# Nanobody substitutions against chloramphenicol acetyltransferase

The target is chloramphenicol acetyltransferase from *Desulfobacca acetoxidans*.

Target sequence: MRMFTEIFNRLYTNYLRTLGAQIGRNTSISYKTDILQAYRVTIGSRCIIYKEVSIYIGPRGSLRMGDQSHLAPYSYLLIENNILRLGNKVAVGPFCGFFCHSNYFSEPGIPFCDSYVDGNILIGSNIFIGAQCIILPDTHIEDNVIVGANSLVKGTLENGHLYAGIPVKKIKRII

Starting nanobody, numbered sequentially along the chain: QVQLQESGGGLVQPGGSLRLSCAASGTDFSRDALGWYRQAPGKERELVASIFSSGYKNYAESVEGRFTISRDNVKNTLYLQMNSLKPEDTAMYYCRDIVYESWGQGTQVTVSS

Here is the predicted structure of the unmutated complex.
Amino acid sequence: MRMFTEIFNRLYTNYLRTLGAQIGRNTSISYKTDILQAYRVTIGSRCIIYKEVSIYIGPRGSLRMGDQSHLAPYSYLLIENNILRLGNKVAVGPFCGFFCHSNYFSEPGIPFCDSYVDGNILIGSNIFIGAQCIILPDTHIEDNVIVGANSLVKGTLENGHLYAGIPVKKIKRII
Amino acid sequence: QVQLQESGGGLVQPGGSLRLSCAASGTDFSRDALGWYRQAPGKERELVASIFSSGYKNYAESVEGRFTISRDNVKNTLYLQMNSLKPEDTAMYYCRDIVYESWGQGTQVTVSS
Repeated sequence: MRMFTEIFNRLYTNYLRTLGAQIGRNTSISYKTDILQAYRVTIGSRCIIYKEVSIYIGPRGSLRMGDQSHLAPYSYLLIENNILRLGNKVAVGPFCGFFCHSNYFSEPGIPFCDSYVDGNILIGSNIFIGAQCIILPDTHIEDNVIVGANSLVKGTLENGHLYAGIPVKKIKRII
Repeated sequence: QVQLQESGGGLVQPGGSLRLSCAASGTDFSRDALGWYRQAPGKERELVASIFSSGYKNYAESVEGRFTISRDNVKNTLYLQMNSLKPEDTAMYYCRDIVYESWGQGTQVTVSS
């Protein structure tokens, strides 16, 4: 069973390359993922994208991921026409949501389902994002940051700190 | 590639004000997340303020209430208004385009009596 999964993942990863995805060596993408607009995807080497990760990119959007990073199962990446970037050695826990695009409010008289906000999510290197985090539009996570599980993230998280909470607060310096 | 050029640094007395400018050339940065960073001698470069395309802003605690980040998308220029300057604000100040990982060369701010 596990041997067949590894074979299917390799085949699927190569299939994504034929669709135009730029994927580095020794990277494994689960065949149980849902990835739209594969030609907008750039992923480095030695990465892992686990099962049930969903990646939805619009015609002008992109996903870029560095080396030795992973997206744990059931993470949801709604990029649309925005940029989602993760650097090197980024560990993303399961059940995380990355929303570059979301419903919101705008003007009186417009239903919430017809109102949208867009923003980039820009994540540096050497990062741990705990399980069940929600990352909102207009987020920048600098290098060497830890985000505690079950956190709501927006704005800039400064280098070398632990953040947690709803919404996140700086908890302490860690390097 | 975005090319960034800072200006507006100088020597100022404590309590004084300066306005830094960062002009971008080569491309439009109106959709980019932008930031000001500073590096004092012997210290690591640190965030001063950031601004996103939506106008959402973040400030370091040490400058909150004294510094204001803003952008002019028509002029393709990022600004930092620095008021109530303290000796601790002495540093080389850098403009950054966070999307493209581009940095300016820096402009020196020195706060000394």

All structures and outcomes below are computed predictions that have not been checked by measurement.

## 1. Candidate S50K, F52N, N58S

Carrying S50K, F52N and N58S in CDR2, the modelled complex appears far less stable than the starting design, which remains the baseline. In that design, binder F52 packs against target D138, T139, H140 and G155, while binder S50 and N58 hydrogen-bond to target T156. The candidate cannot be placed reliably, and the loss cannot be assigned to any one substitution.

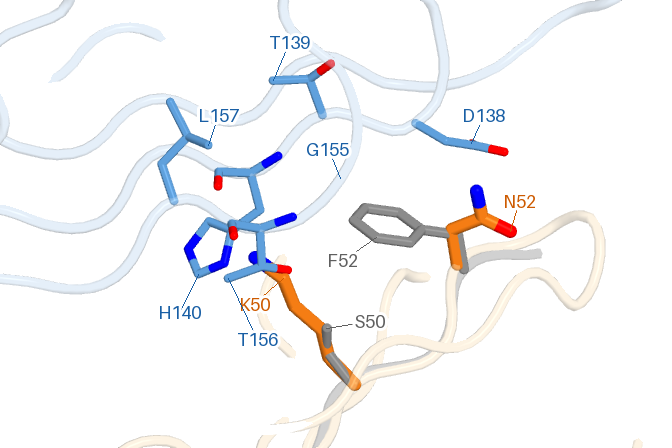
F52N and S50K are overlaid on the earlier pose near target D138, H140 and T156, with old side chains gray, new ones orange and target residues blue. Each close-up shows one of several predicted models, with close polar atoms joined by dashes; a bond that most other predictions lack is treated as absent in the text.

## 2. Candidate S53Q

The binder is altered by S53Q in CDR2, and its predicted grip tightens. Serine only grazes target D138, whereas glutamine hydrogen-bonds to the backbone of target D118. The longer side chain probably spans a gap that serine cannot. S53Q joins the baseline.

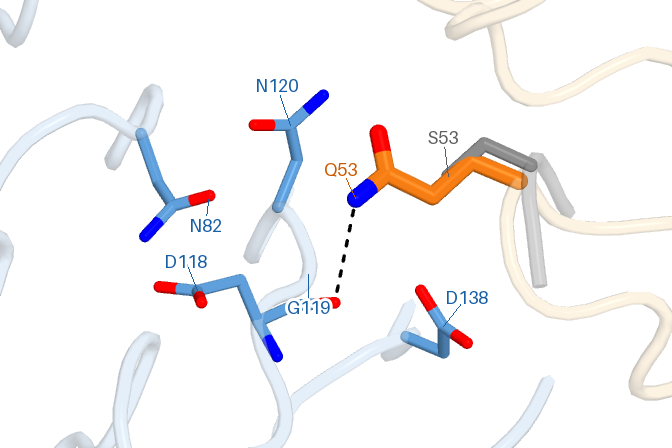
S53Q is shown with target N82, D118, N120 and D138.

## 3. Candidate A33I, F52R, N58S

Carrying A33I, F52R and N58S, the binder is greatly impaired in predicted binding, and the baseline stays. Binder A33 in CDR1 lightly touches target L122, while binder F52 and N58 both lie against target G155. Added bulk or lost packing could be responsible, but no dependable bound structure emerges to distinguish them.

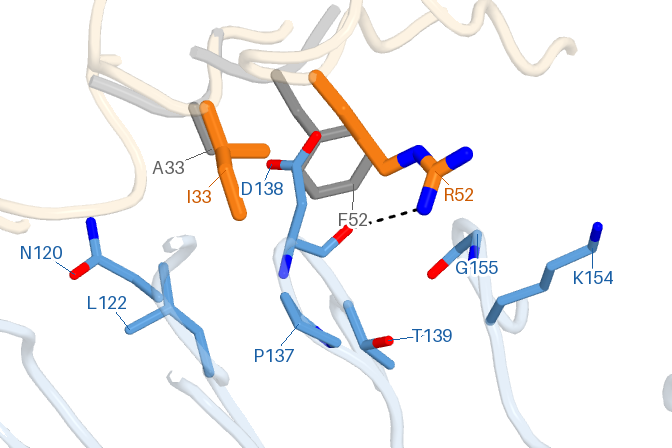
F52R and A33I are shown with target L122, D138 and G155.

## 4. Candidate E101R

With E101R in CDR3, the modelled complex appears less stable than the baseline, which is retained. A salt bridge to target R85 gives way to two adjacent positive charges, although packing persists. Binder Q53 also loses its bond to target D118, and binder R96 its salt bridge to target E142, so the cost may not be purely local.

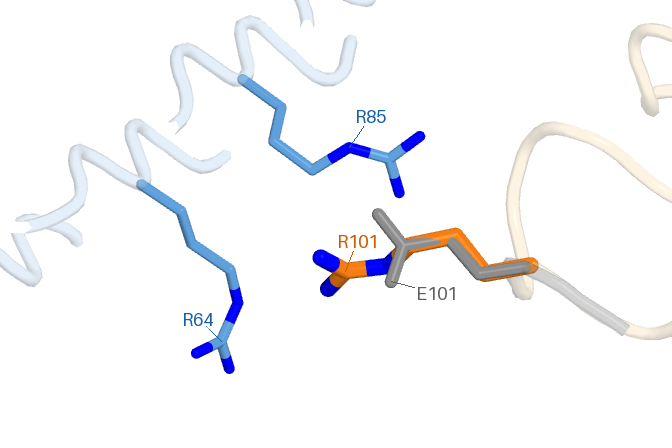
E101R is shown with target R64 and R85.

## 5. Candidate N58Q, I98Y, Y100E

The binder is altered by N58Q in CDR2 and I98Y and Y100E in CDR3. Its predicted grip tightens, and all three enter the baseline. Binder Q58 preserves the contacts with target G155 and T156, and position 100 has no stable contact before or after. Binder Y98 keeps the backbone bond to target R85 and the packing against H140, but not against L122.

Elsewhere, binder Q53 switches its hydrogen bond from target D118 to N120, binder Y56 shifts from target G155 to D138, and the backbone of binder L47 bonds to target E158. This comparison isolates none of the three substitutions.

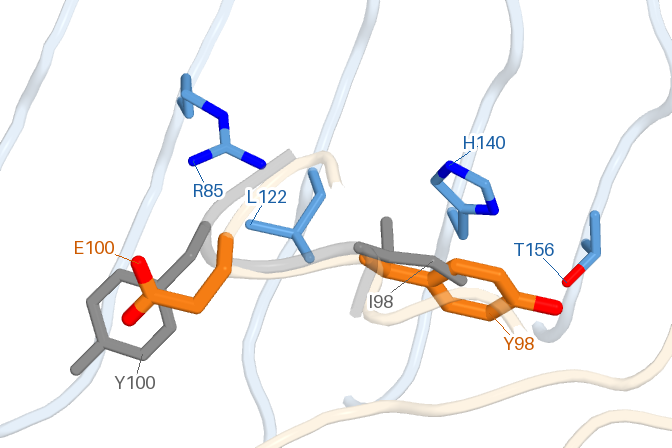
I98Y and Y100E are shown with target R85, L122, H140 and T156.

## 6. Candidate A33N

Carrying A33N in CDR1, the binder is impaired in predicted binding, so alanine stays. Alanine makes no lasting contact, while asparagine brushes target N120, L122 and D138. Binder F52 loses its packing against target H140, suggesting that the larger polar group disturbs its surroundings without gaining a hydrogen bond.

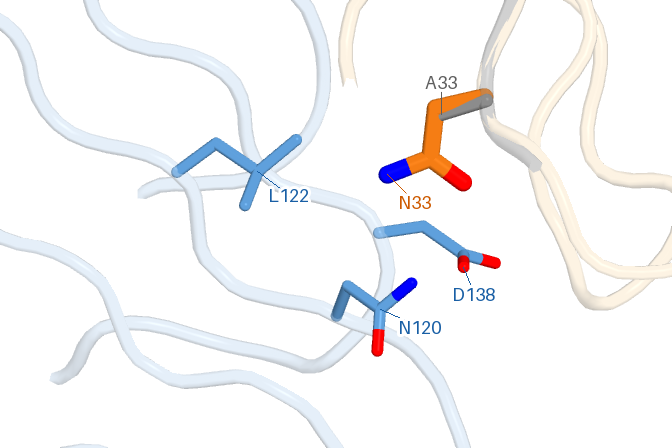
A33N is shown with target N120, L122 and D138.

## 7. Candidate E101R

With E101R made on the current baseline, the modelled complex appears about as stable as before. Arginine again replaces the salt bridge to target R85 with a like-charge contact, but no interactions are lost elsewhere. The bridge therefore seems dispensable in this background. The baseline keeps E101.

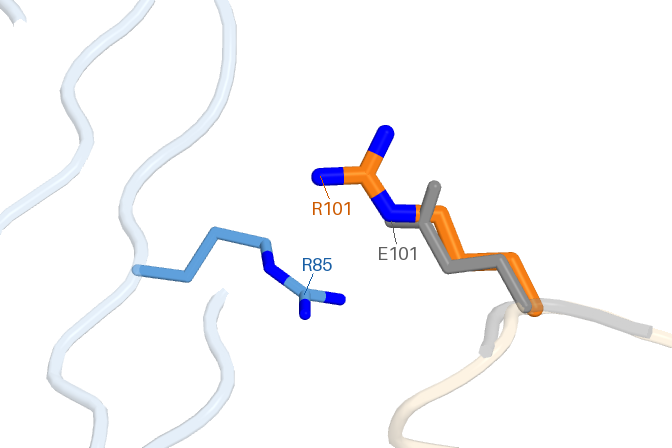
E101R is shown beside target R85.

## 8. Candidate G55D

The binder is altered by G55D in CDR2, and its predicted grip stays much as it was. Neither residue engages the target steadily. The contacts of binder L47, Q53 and Y56 with target E158, N120 and D138, respectively, disappear, which suggests that they contribute little. The substitution is not carried forward.

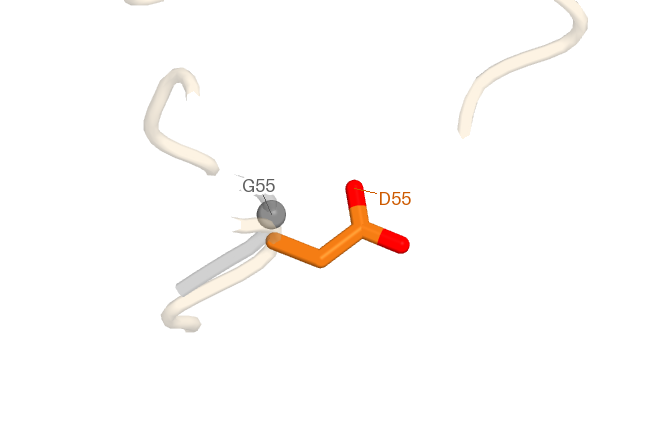
G55D is shown with no target residue near enough to draw.

## 9. Candidate Y56K

Carrying Y56K in CDR2, the binder is severely impaired in predicted binding. Tyrosine rests against target D138 and K154, whereas lysine scarcely reaches D138, and binder F52 loses contact with target H140. A flexible, charged chain apparently cannot replace the broad ring, even near an acidic partner. Y56 is retained.

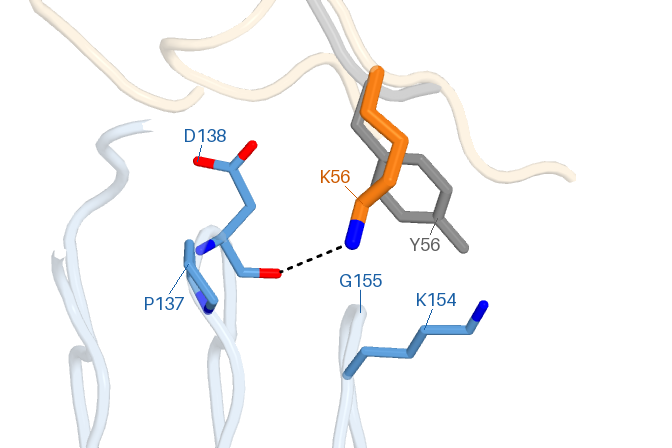
Y56K is shown with target P137, D138, K154 and G155.

## 10. Candidate A33N, G55D, E101R

With A33N, G55D and E101R together, the modelled complex appears less stable, and the baseline stands. As in the single substitutions, binder N33 skims target N120, L122 and D138, binder D55 has no steady partner, and binder R101 forfeits the salt bridge to target R85. A33N is the likeliest cause, since only it is unfavorable alone on this baseline.

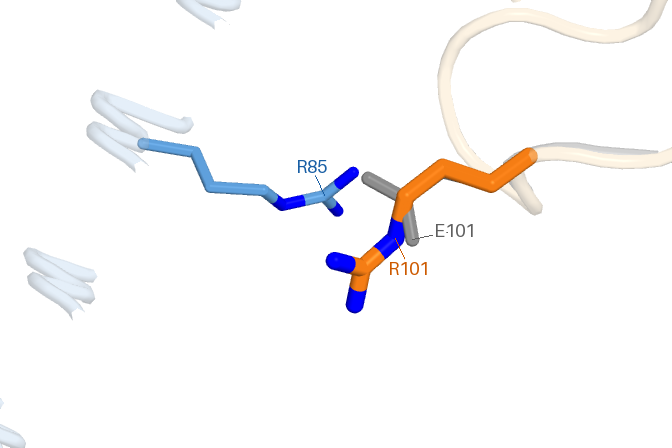
E101R is shown next to target R85.

## 11. Candidate L34F

The binder is altered by L34F in CDR1. Its predicted grip tightens, and F34 joins the baseline. Neither side chain makes sustained target contact, so the effect is probably indirect, perhaps through the seating of the loop. Nearby, binder R31 gains hydrogen bonds to the backbone of target N81 and, through its own backbone, to target N120, despite approaching the like charge of target R60. The three contacts lost with G55D disappear here too.

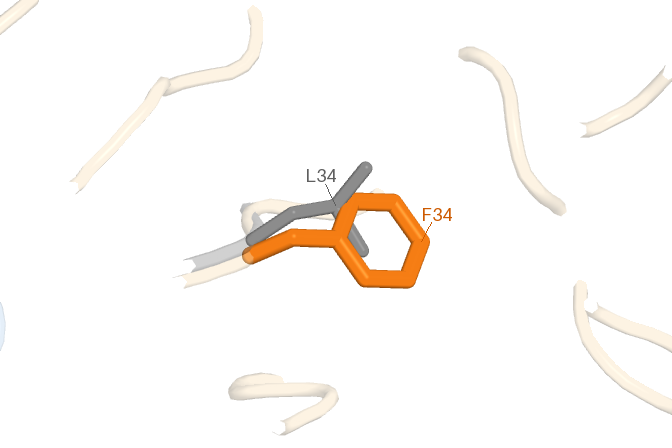
L34F is shown with no target residue within drawing distance.

## 12. Candidate F34V, Q53S, Y98R

Carrying F34V, Q53S and Y98R, the binder is greatly impaired in predicted binding, and none is kept. The substitutions remove the ring at 34, shorten a side chain that grazes target N82, D118, N120 and D138, and replace the tyrosine lying against target H140. The candidate's placement is too uncertain to separate these effects.

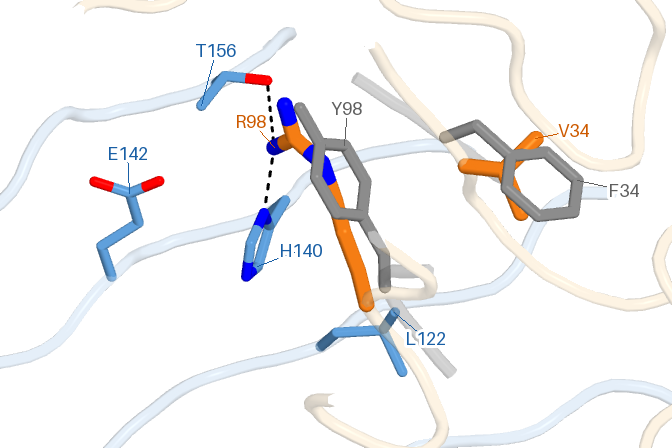
Y98R and F34V are shown with target L122, H140, E142 and T156.

## 13. Candidate Y98L

With Y98L, the modelled complex appears far less stable than the baseline, which keeps tyrosine. Leucine retains the backbone bond to target R85 and the packing against H140. However, binder R31, Q58 and E101 lose hydrogen bonds to target N120, T156 and H140, respectively. The tyrosine may thus help to position the wider interface.

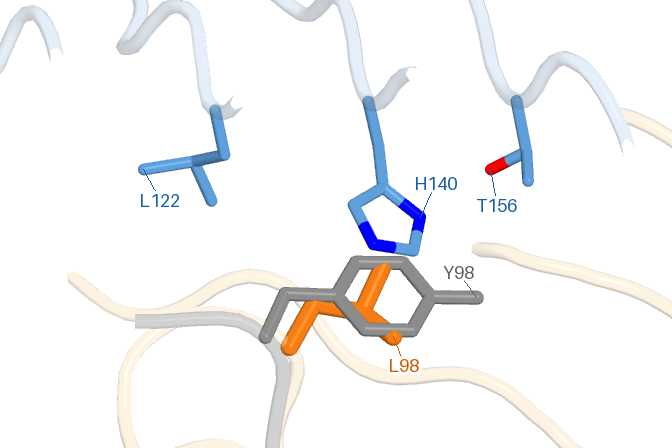
Y98L is shown with target L122, H140 and T156.

## 14. Candidate F52Q

The binder is altered by F52Q, and its predicted grip loosens. Glutamine still lies against target D138 and adds a hydrogen bond to T156, but gives up H140 and G155, while binder Q58 loses a bond to target T156. New contacts from binder R31, Q53 and Y56 apparently do not compensate for the ring. F52 stays.

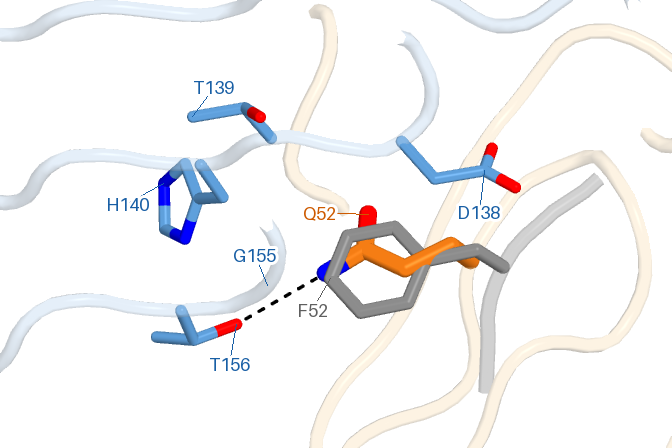
F52Q is shown with target D138, H140, G155 and T156.

## 15. Candidate Y98Q

Carrying Y98Q, the binder is severely impaired in predicted binding, leaving the baseline unchanged. Glutamine keeps contact with target H140 and hydrogen-bonds to it and to T156, but the backbone bond to target R85 is lost. Binder R31 also releases target N81 and N120. The new bonds seem a poor exchange for the ring and these anchors.

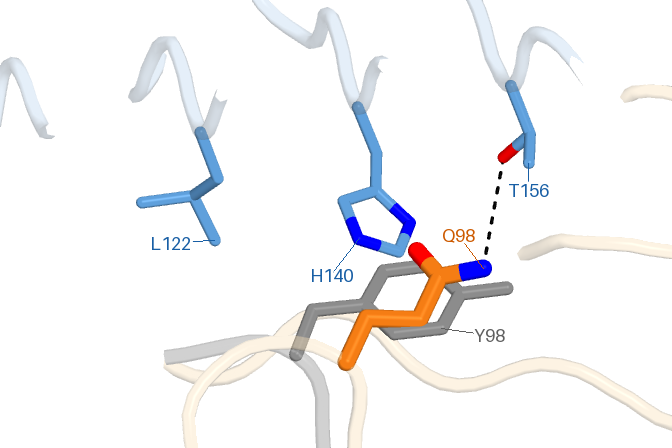
Y98Q is shown with target L122, H140 and T156.

## 16. Candidate F52L

With F52L, the modelled complex appears far less stable, and the baseline is kept. Leucine holds target D138 and G155 but not H140. Binder L47 and Y56 lose packing against target T156 and K154, respectively, although binder R31, S50 and Q53 gain contacts. Hydrophobicity alone seems insufficient, and the flat ring's reach to target H140 probably matters.

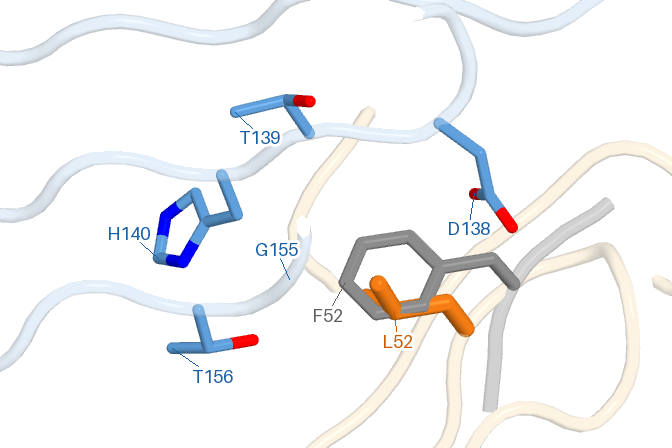
F52L is shown with target D138, H140, G155 and T156.

## 17. Candidate Y98T

The binder is altered by Y98T, and its predicted grip loosens greatly. Threonine preserves the contacts with target R85 and H140, and binder V99 gains packing against target L122, while binder E101 loses its bond to target H140. These modest changes do not explain the size of the loss. Tyrosine remains.

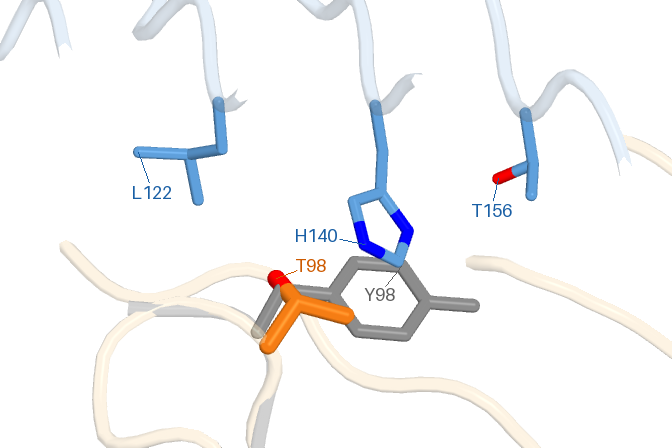
Y98T is shown with target L122, H140 and T156.

## 18. Candidate Y98I

Carrying Y98I, which restores the starting residue, the binder is impaired in predicted binding. Isoleucine maintains the contacts with target R85 and H140, but binder R31 loses its bonds to target N81 and N120. This reversion isolates a benefit of tyrosine in the present baseline, and it is not adopted.

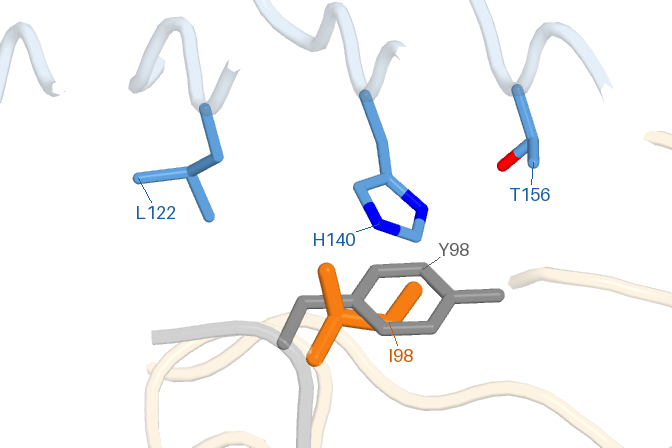
Y98I is shown with target L122, H140 and T156.

## Final design and target preferences

The best design is candidate 11, which carries L34F, S53Q, N58Q, I98Y and Y100E and is predicted to bind far better than the start.

Final sequence: QVQLQESGGGLVQPGGSLRLSCAASGTDFSRDAFGWYRQAPGKERELVASIFQSGYKQYAESVEGRFTISRDNVKNTLYLQMNSLKPEDTAMYYCRDYVEESWGQGTQVTVSS

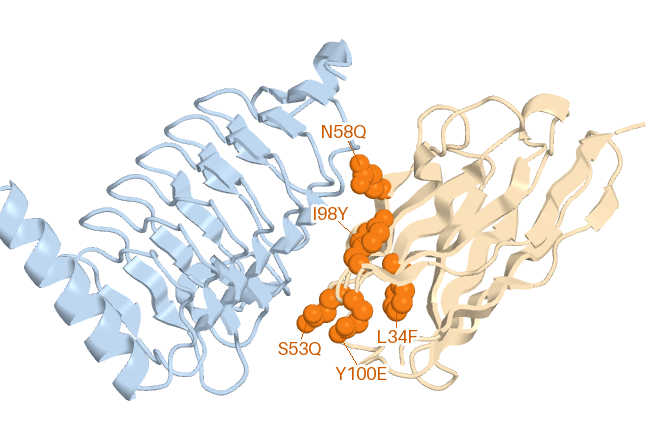
The final complex shows the target in pale blue, the binder in pale orange and the side chains that differ from the start as orange spheres.

The predictions favor three aromatic binder residues at the interface: F52 against target D138, H140 and G155, Y56 against target K154, and Y98 against target H140. They also favor phenylalanine at 34, probably as indirect support, and glutamine over serine at 53, although its contacts vary.

Around these, the modelled binder bonds to target T156 through S50 and Q58, to target E142 through Y37 and R96, and to target R85 through the backbone at 98 and 99. The individual worth of these bonds is not established. Aspartate at 55 is tolerated, and the preference for glutamate over arginine at 101 depends on the background. The predictions argue against enlarging A33 to asparagine and against every non-aromatic replacement tried at 52, 56 and 98, even those that add hydrogen bonds.